# Reading a Helical Minibinder Against EutM, One Edit at a Time

The target is a putative ethanolamine utilization protein, EutM, from bacteria. Proteins of this family form shells around bacterial microcompartments.

Target sequence: MKENKMAIKNAIGILETKGFAPLVLGADTAVKAANVDVVEWRQVGSGYVSFVIEGDVAAVRAAIDAATDAASRIGEVISQLVIPRPVDELDESFNRKSK

The binder is a small helical protein of 85 residues.

Starting design: DDRKKLKKELIKTLKDLQKKAKELQKKYEKKDDPDDDDKDKFFIIDMAQQFAKDELNEVKKNDKLDYETLKDIFDEIELILKILQ

Structure prediction before any mutation:
Amino acid sequence: MKENKMAIKNAIGILETKGFAPLVLGADTAVKAANVDVVEWRQVGSGYVSFVIEGDVAAVRAAIDAATDAASRIGEVISQLVIPRPVDELDESFNRKSK
Amino acid sequence: DDRKKLKKELIKTLKDLQKKAKELQKKYEKKDDPDDDDKDKFFIIDMAQQFAKDELNEVKKNDKLDYETLKDIFDEIELILKILQ
């Protein structure tokens, strides 16, 4: 029985920096270091900025580690986070019609 | 003074970054079949363009930025330009 699932089974990586240059360097480093994609970036406020990457858990961890190392050399890394399977436990809520 | 000279150079460099980001966006838009690397570059270019826009406005309107702050911004721009090349 096939179910039509839109759930993302990829891991998510998030890096937050103070300032754009560390973030840009981090994002560039991340996508060159592993098979990951940048899927979002945003300004958080007060000069804090973040990006989100997606890919296999090993790729995301490698990319975030490389990005953190690169970004920290030129600026301040505020946080980093790897979420191995952020949507597997939410799969039925995404695939269900709800009121 | 040195602060005012740095501010003028910073404004010029921010305009150069903005121009570079626009040129890169045009190259992406002219490409008939962008791949996954092109899409990643588009996000990085979008980050750089938003930075250049925001910082240019801030530097032009805020005459209280001290030399160290202007120098930090200048160094940041030069690094971003290197990444975008």

Every structure here is a model, and every effect is read from a structure prediction model's view of the interface, not from an experiment. Whether any of these designs really binds is unknown.

In the starting model, two binder helices lay against the target. Helix 2 did most of the work. Its Phe43, Ile44 and Met47 covered a greasy patch built from the target's Val24, Ala27, Val38, Val39 and Trp41, while Phe51 reached the target's Phe20. Polar residues worked between them: Asp40 hydrogen-bonded to the backbone of the target's Val38, Asp46 to Trp41 and Asp54 to Gln43. Helix 3 added Glu76, Leu79, Ile80 and Ile83 along the target's helices. Each round below altered the best design so far, and only an improvement was carried forward.

## The middle of helix 2

The first round tried Ile44→Tyr. Ile44 sat against the target's Ala27 and Asp28, a small hydrophobic contact beside an acid. The Tyr44 variant looks, by prediction, like a worse binder than the best design so far, so the starting design stayed in place. The model could not settle where Tyr44 goes. The likely reason is size: a tyrosine ring is much bulkier than isoleucine.

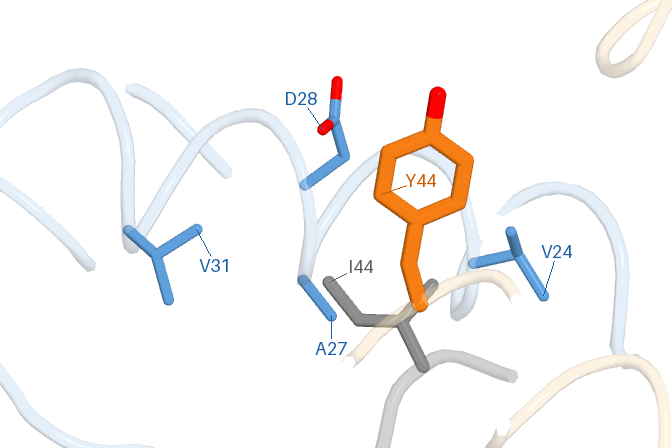
Close-up of Ile44→Tyr, with the old side chain in gray, the new one in orange and the target's Val24, Ala27, Asp28 and Val31 in blue. Dashes in these pictures mark polar contacts in a single prediction; only those that persist from model to model count as bonds in the text.

Next came Met47→Leu. Met47 was the most connected side chain on helix 2, touching the target's Leu23, Val24, Ala27 and Trp41. Set against the target, this edit was a predicted regression from the best design so far and was dropped. Leu47 had no reliable placement. Both residues are hydrophobic, and the contacts don't explain the loss.

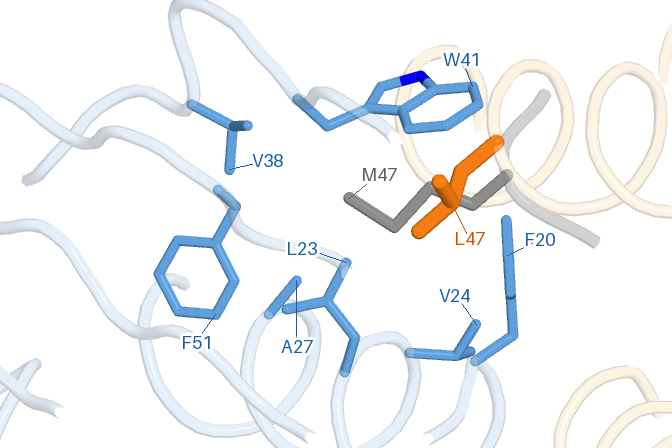
Close-up of Met47→Leu, with the target's Phe20, Leu23, Val24, Ala27, Val38, Trp41 and Phe51.

The third round was Asp46→Ile. Asp46 made a hydrogen bond to the target's Trp41. The Ile46 variant is predicted to show weaker binding than the best design so far, and the starting design was kept. The new side chain's position was uncertain, but isoleucine cannot hydrogen-bond through its side chain, so the link to Trp41 was probably missed.

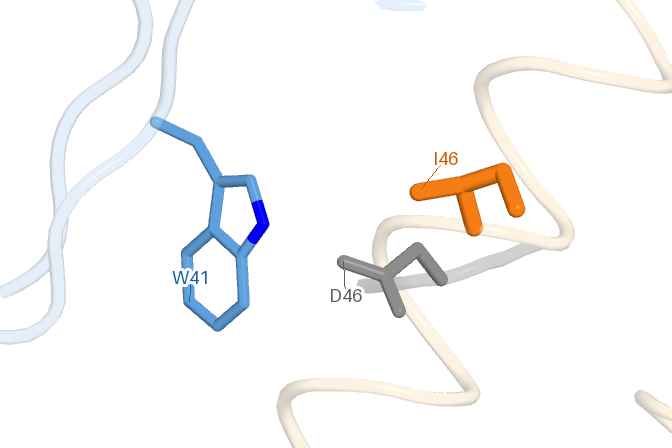
Close-up of Asp46→Ile beside the target's Trp41.

The same position was then given an aromatic residue, Asp46→Tyr, replacing the same hydrogen bond to Trp41. The change seems to hurt, according to the prediction, and it was not kept. Tyr46 was not placed with any certainty either. Tyrosine is polar at its tip but far larger than aspartate and uncharged, which may be why it was no substitute.

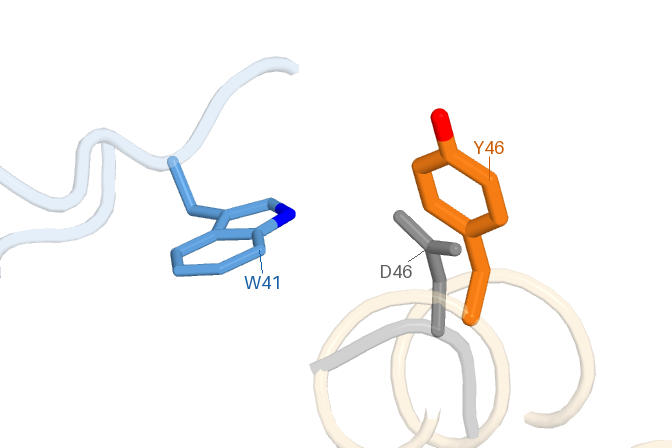
Close-up of Asp46→Tyr beside the target's Trp41.

## Helix 3 joins in

One round paired Ile44→Glu + Leu79→Trp. Ile44 touched the target's Ala27 and Asp28; Leu79, on helix 3, rested on Ile74. Predicted call: the pair greatly reduces binding, so both edits were discarded. Neither new side chain had a dependable position. Glu44 would bring a negative charge towards Asp28, a plausible source of trouble, but the pair was never split, so the blame can't be assigned.

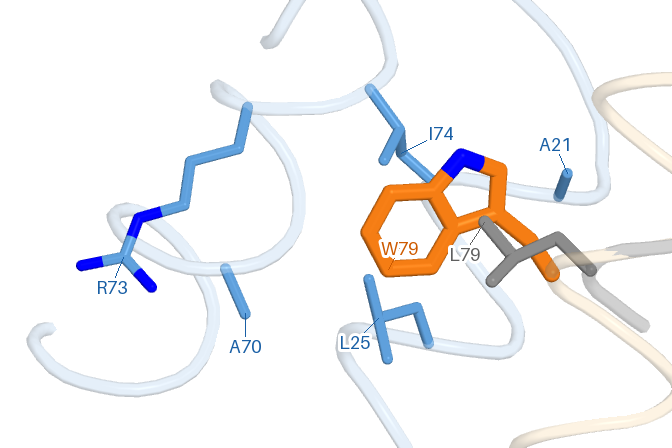
Close-up of Leu79→Trp, laid onto the earlier design's pose, near the target's Ala21, Leu25, Ala70, Arg73 and Ile74.

Glu76→Leu followed. Glu76, on helix 3, hydrogen-bonded to the backbone of the target's Phe20 and Ala21 and also lay against Ala21. The predicted outcome: a binder likely much looser than the best design so far, which remained the starting design. Leu76 could not be located with confidence. Leucine has no polar group to satisfy that backbone, which probably explains much of the loss.

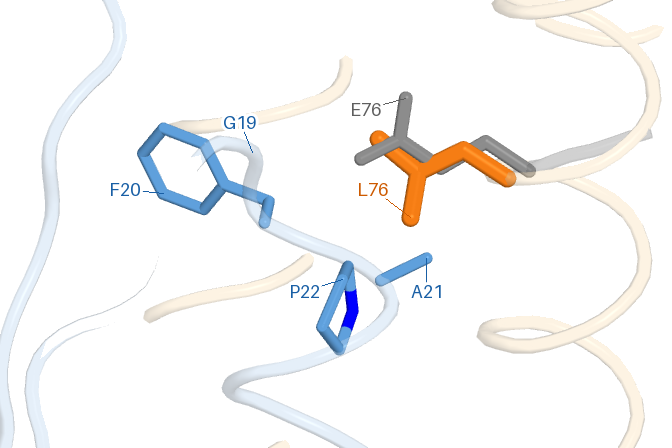
Close-up of Glu76→Leu, laid onto the earlier design's pose, near the target's Gly19, Phe20, Ala21 and Pro22.

Back on helix 2, Met47→Ile revisited the side chain that touched Leu23, Val24, Ala27 and Trp41. This variant looks like neither a better nor a worse binder than the best design so far, by prediction. It was not carried forward. Ile47 kept Leu23, Val24 and Trp41, and exchanged Ala27 for Phe20. A similar amount of hydrophobic contact is a reasonable explanation for the tie, though it leaves leucine's poorer showing unexplained.

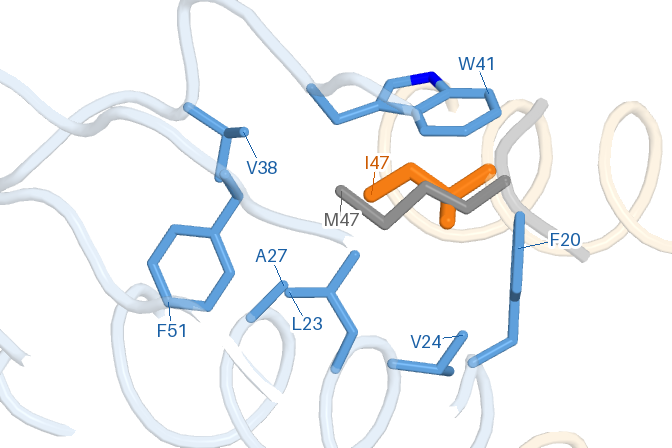
Close-up of Met47→Ile, with the target's Phe20, Leu23, Val24, Ala27, Val38, Trp41 and Phe51.

Another round combined Met47→Leu + Glu76→Asp, altering the hydrophobic hub and the backbone hydrogen bonds of helix 3 together. Against the target, it was a predicted regression from the best design so far, and the starting design stood. Neither residue was clearly placed. Aspartate keeps the charge of glutamate but is shorter, so it may reach less well; leucine had already fared worse alone, so Asp76's share is unknown.

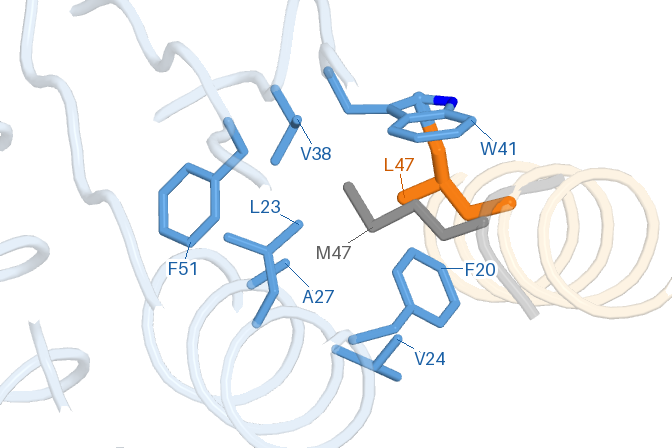
Close-up of Met47→Leu, with the target's Phe20, Leu23, Val24, Ala27, Val38, Trp41 and Phe51.

## Both ends of the helix 2 contact

Phe51→Gly came next. The binder's Phe51 lay against the target's Phe20, one aromatic residue against another. The Gly51 variant is predicted to show much stronger binding than the best design so far, and it became the new best. Gly51 hardly met Phe20, while Asp40 gained contact with the target's Asp37, and Met47 with the target's own Phe51. Those gains are modest beside the size of the effect; perhaps a large side chain was simply unwelcome at this spot.

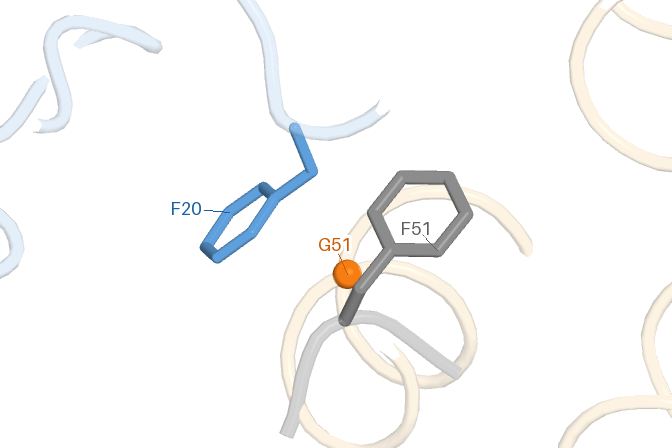
Close-up of Phe51→Gly beside the target's Phe20.

With Gly51 in place, a round tried Asp36→Asn + Asp46→Tyr. Asp36 sat close to the target's Asp37, like charge near like charge; Asp46 hydrogen-bonded to Trp41 and lay against it. The pair seems to hurt badly, by prediction, and was rejected. Both new residues had only marginal contact, and Met47 lost Val24, Ala27 and the target's Phe51. Tyr46 had looked worse alone in the starting design, perhaps for its bulk, but Asn36's part can't be separated.

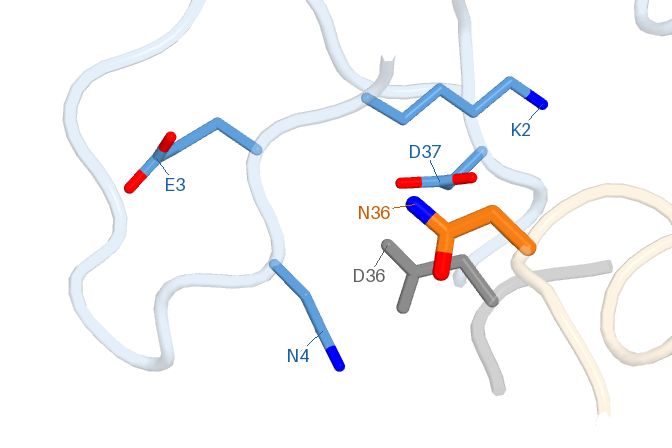
Close-up of Asp36→Asn, with the target's Lys2, Glu3, Asn4 and Asp37.

Then came Met47→Lys + Ile83→Phe. Met47 now touched Leu23, Val24, Ala27, Trp41 and the target's Phe51; Ile83, on helix 3, covered Val24, Leu25 and Asp28. Predicted call: strongly reduces binding. The Gly51 design remained the best. Neither replacement had a trustworthy position. A charged lysine is a poor match for a mostly hydrophobic pocket, a likely contributor, though Phe83 may share the blame.

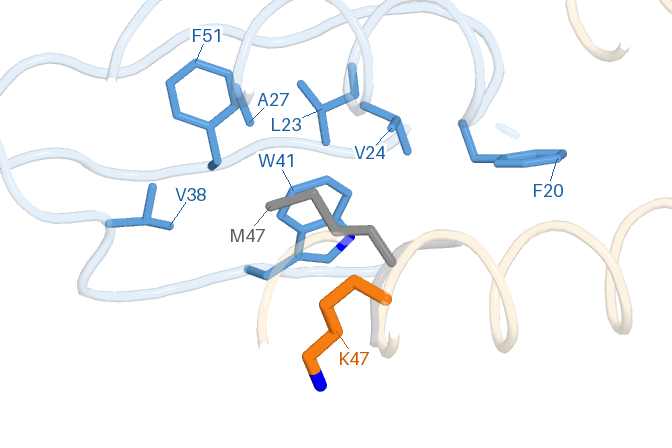
Close-up of Met47→Lys, with the target's Phe20, Leu23, Val24, Ala27, Val38, Trp41 and Phe51.

Asp36→Tyr tested position 36 by itself, replacing the acid beside the target's Asp37. The predicted outcome: a binder likely much looser than the best design so far, so Asp36 stayed. Tyr36 held no lasting contact with the target, and Asp40 lost Asp37 while Gln50 lost Phe20. Removing a like charge was evidently not enough in the model; tyrosine's bulk may have cost more.

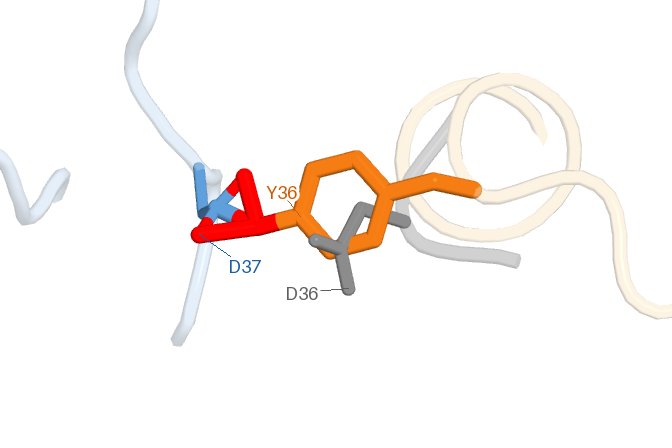
Close-up of Asp36→Tyr beside the target's Asp37.

Gly51→Arg refilled the position that had just been emptied, where glycine only grazed the target's Phe20. The variant looks like a much worse binder than the best design so far, by prediction, and glycine was retained. Arg51's placement was unclear. Its length and charge probably suit the space beside Phe20 poorly.

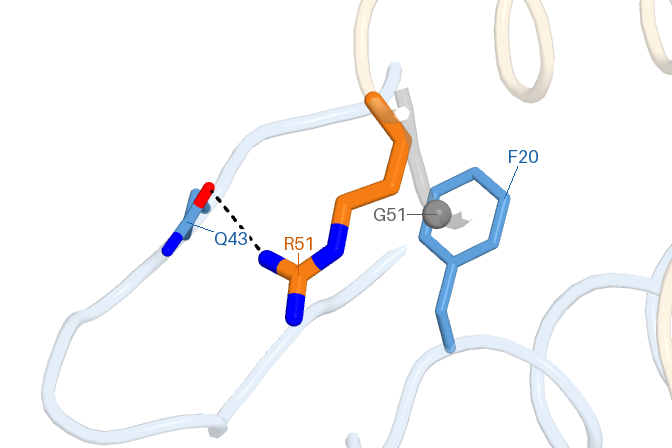
Close-up of Gly51→Arg, with the target's Phe20 and Gln43.

A further round joined Ala48→Leu + Gly51→Met. Ala48 brushed the target's Val24, and Gly51 brushed Phe20. Against the target, the pair was a large predicted regression from the best design so far, and neither edit was kept. Met51 did rest on Phe20, and helix 3 gained contacts, including a hydrogen bond from Glu76 to the backbone of Ala21. But Asp46 lost Trp41 entirely, and Met47 lost Ala27. Added bulk may have disturbed those contacts, though which edit did so is open.

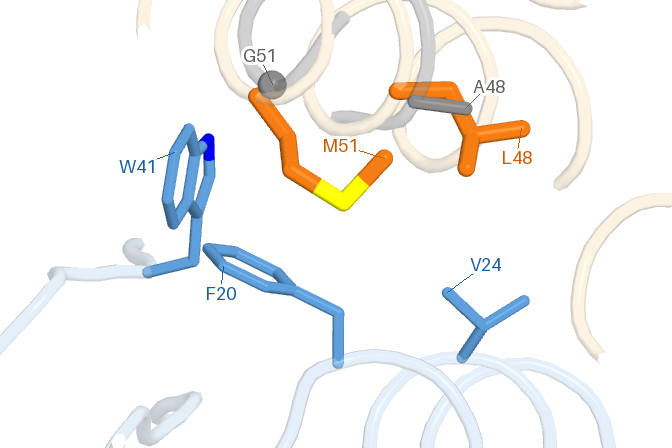
Close-up of Ala48→Leu and Gly51→Met, with the old binder laid onto the new pose, near the target's Phe20, Val24 and Trp41.

Asp40→Asn + Glu55→Asn exchanged two acids for neutral amides. Asp40 touched Val31 and Asp37, lay uncomfortably near Asp37's matching charge, and hydrogen-bonded to the backbone of Val38. Glu55 had no steady contact. This variant is predicted to show stronger binding than the best design so far, and both edits were carried forward. Asn40 kept Val31 and hydrogen-bonded to the backbone of both Val36 and Val38; Asn55 still met nothing. Relief from the repulsion at Asp37 is a likely help, but the two edits were not separated.

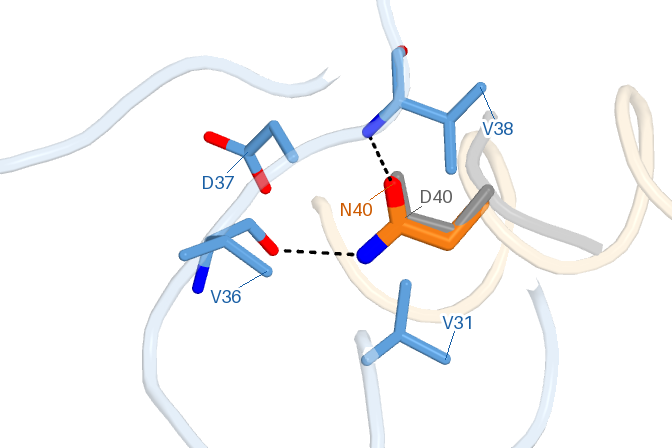
Close-up of Asp40→Asn, with the target's Val31, Val36, Asp37 and Val38.

Ile44→Tyr + Glu76→Val was then built on that design. Ile44 still touched Ala27 and Asp28, and Glu76 lay against Ala21. The pair seems to hurt badly, by prediction, and was set aside. Neither side chain found a well-defined place. Tyrosine had looked too large at 44 before, and valine gives up glutamate's polar group, but their shares can't be told apart.

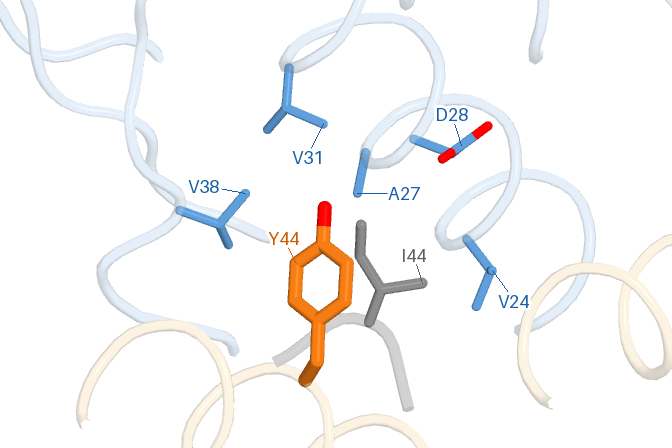
Close-up of Ile44→Tyr, with the target's Val24, Ala27, Asp28, Val31 and Val38.

## The best design overall

The overall best is the starting design with Phe51→Gly, Asp40→Asn and Glu55→Asn, predicted to bind far better than the start.

Final design: DDRKKLKKELIKTLKDLQKKAKELQKKYEKKDDPDDDDKNKFFIIDMAQQGAKDNLNEVKKNDKLDYETLKDIFDEIELILKILQ

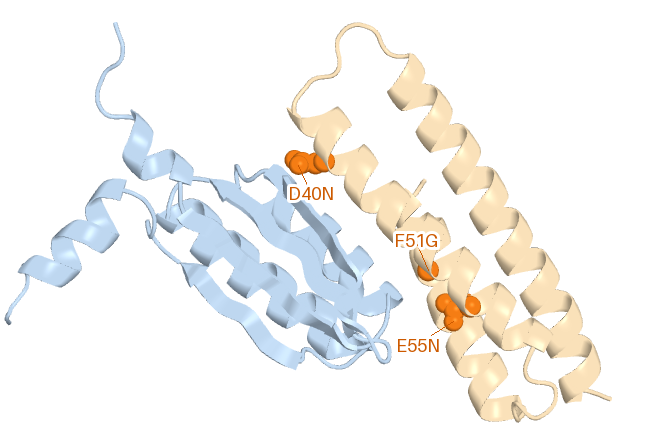
The whole final complex, with the target in pale blue, the binder in pale orange and the side chains that differ from the start as orange spheres.

## What this target wants from a binder

The predictions favor a hydrophobic core on helix 2. Position 47 suits methionine or isoleucine, with leucine less favored and lysine doubtful, having been tried only alongside another edit. Position 44 favors isoleucine over tyrosine; glutamate there failed only in company. Phe43, never varied, covers Val38 and Val39 in the final model.

Around that core, polarity matters. Position 46 favors aspartate, facing Trp41, over isoleucine or tyrosine. Position 40 appears to suit a neutral asparagine that can hydrogen-bond to the target's backbone near Asp37, though that gain came with a second edit. Losing a negative charge is no general rule: at 36, aspartate was favored over tyrosine, and asparagine was never tested alone.

On helix 3, glutamate is favored at 76, clearly over leucine and less certainly over aspartate or valine. Leu79 and Ile83 are best left alone for now, since their replacements were tried only in losing pairs. At 51, the predictions favor glycine: phenylalanine and arginine both looked much worse, and methionine did too when paired with Leu48. What to avoid, then, is bulk beside Phe20 at that position, and greasy replacements for the polar residues that face Trp41 and the backbone of Phe20 and Ala21.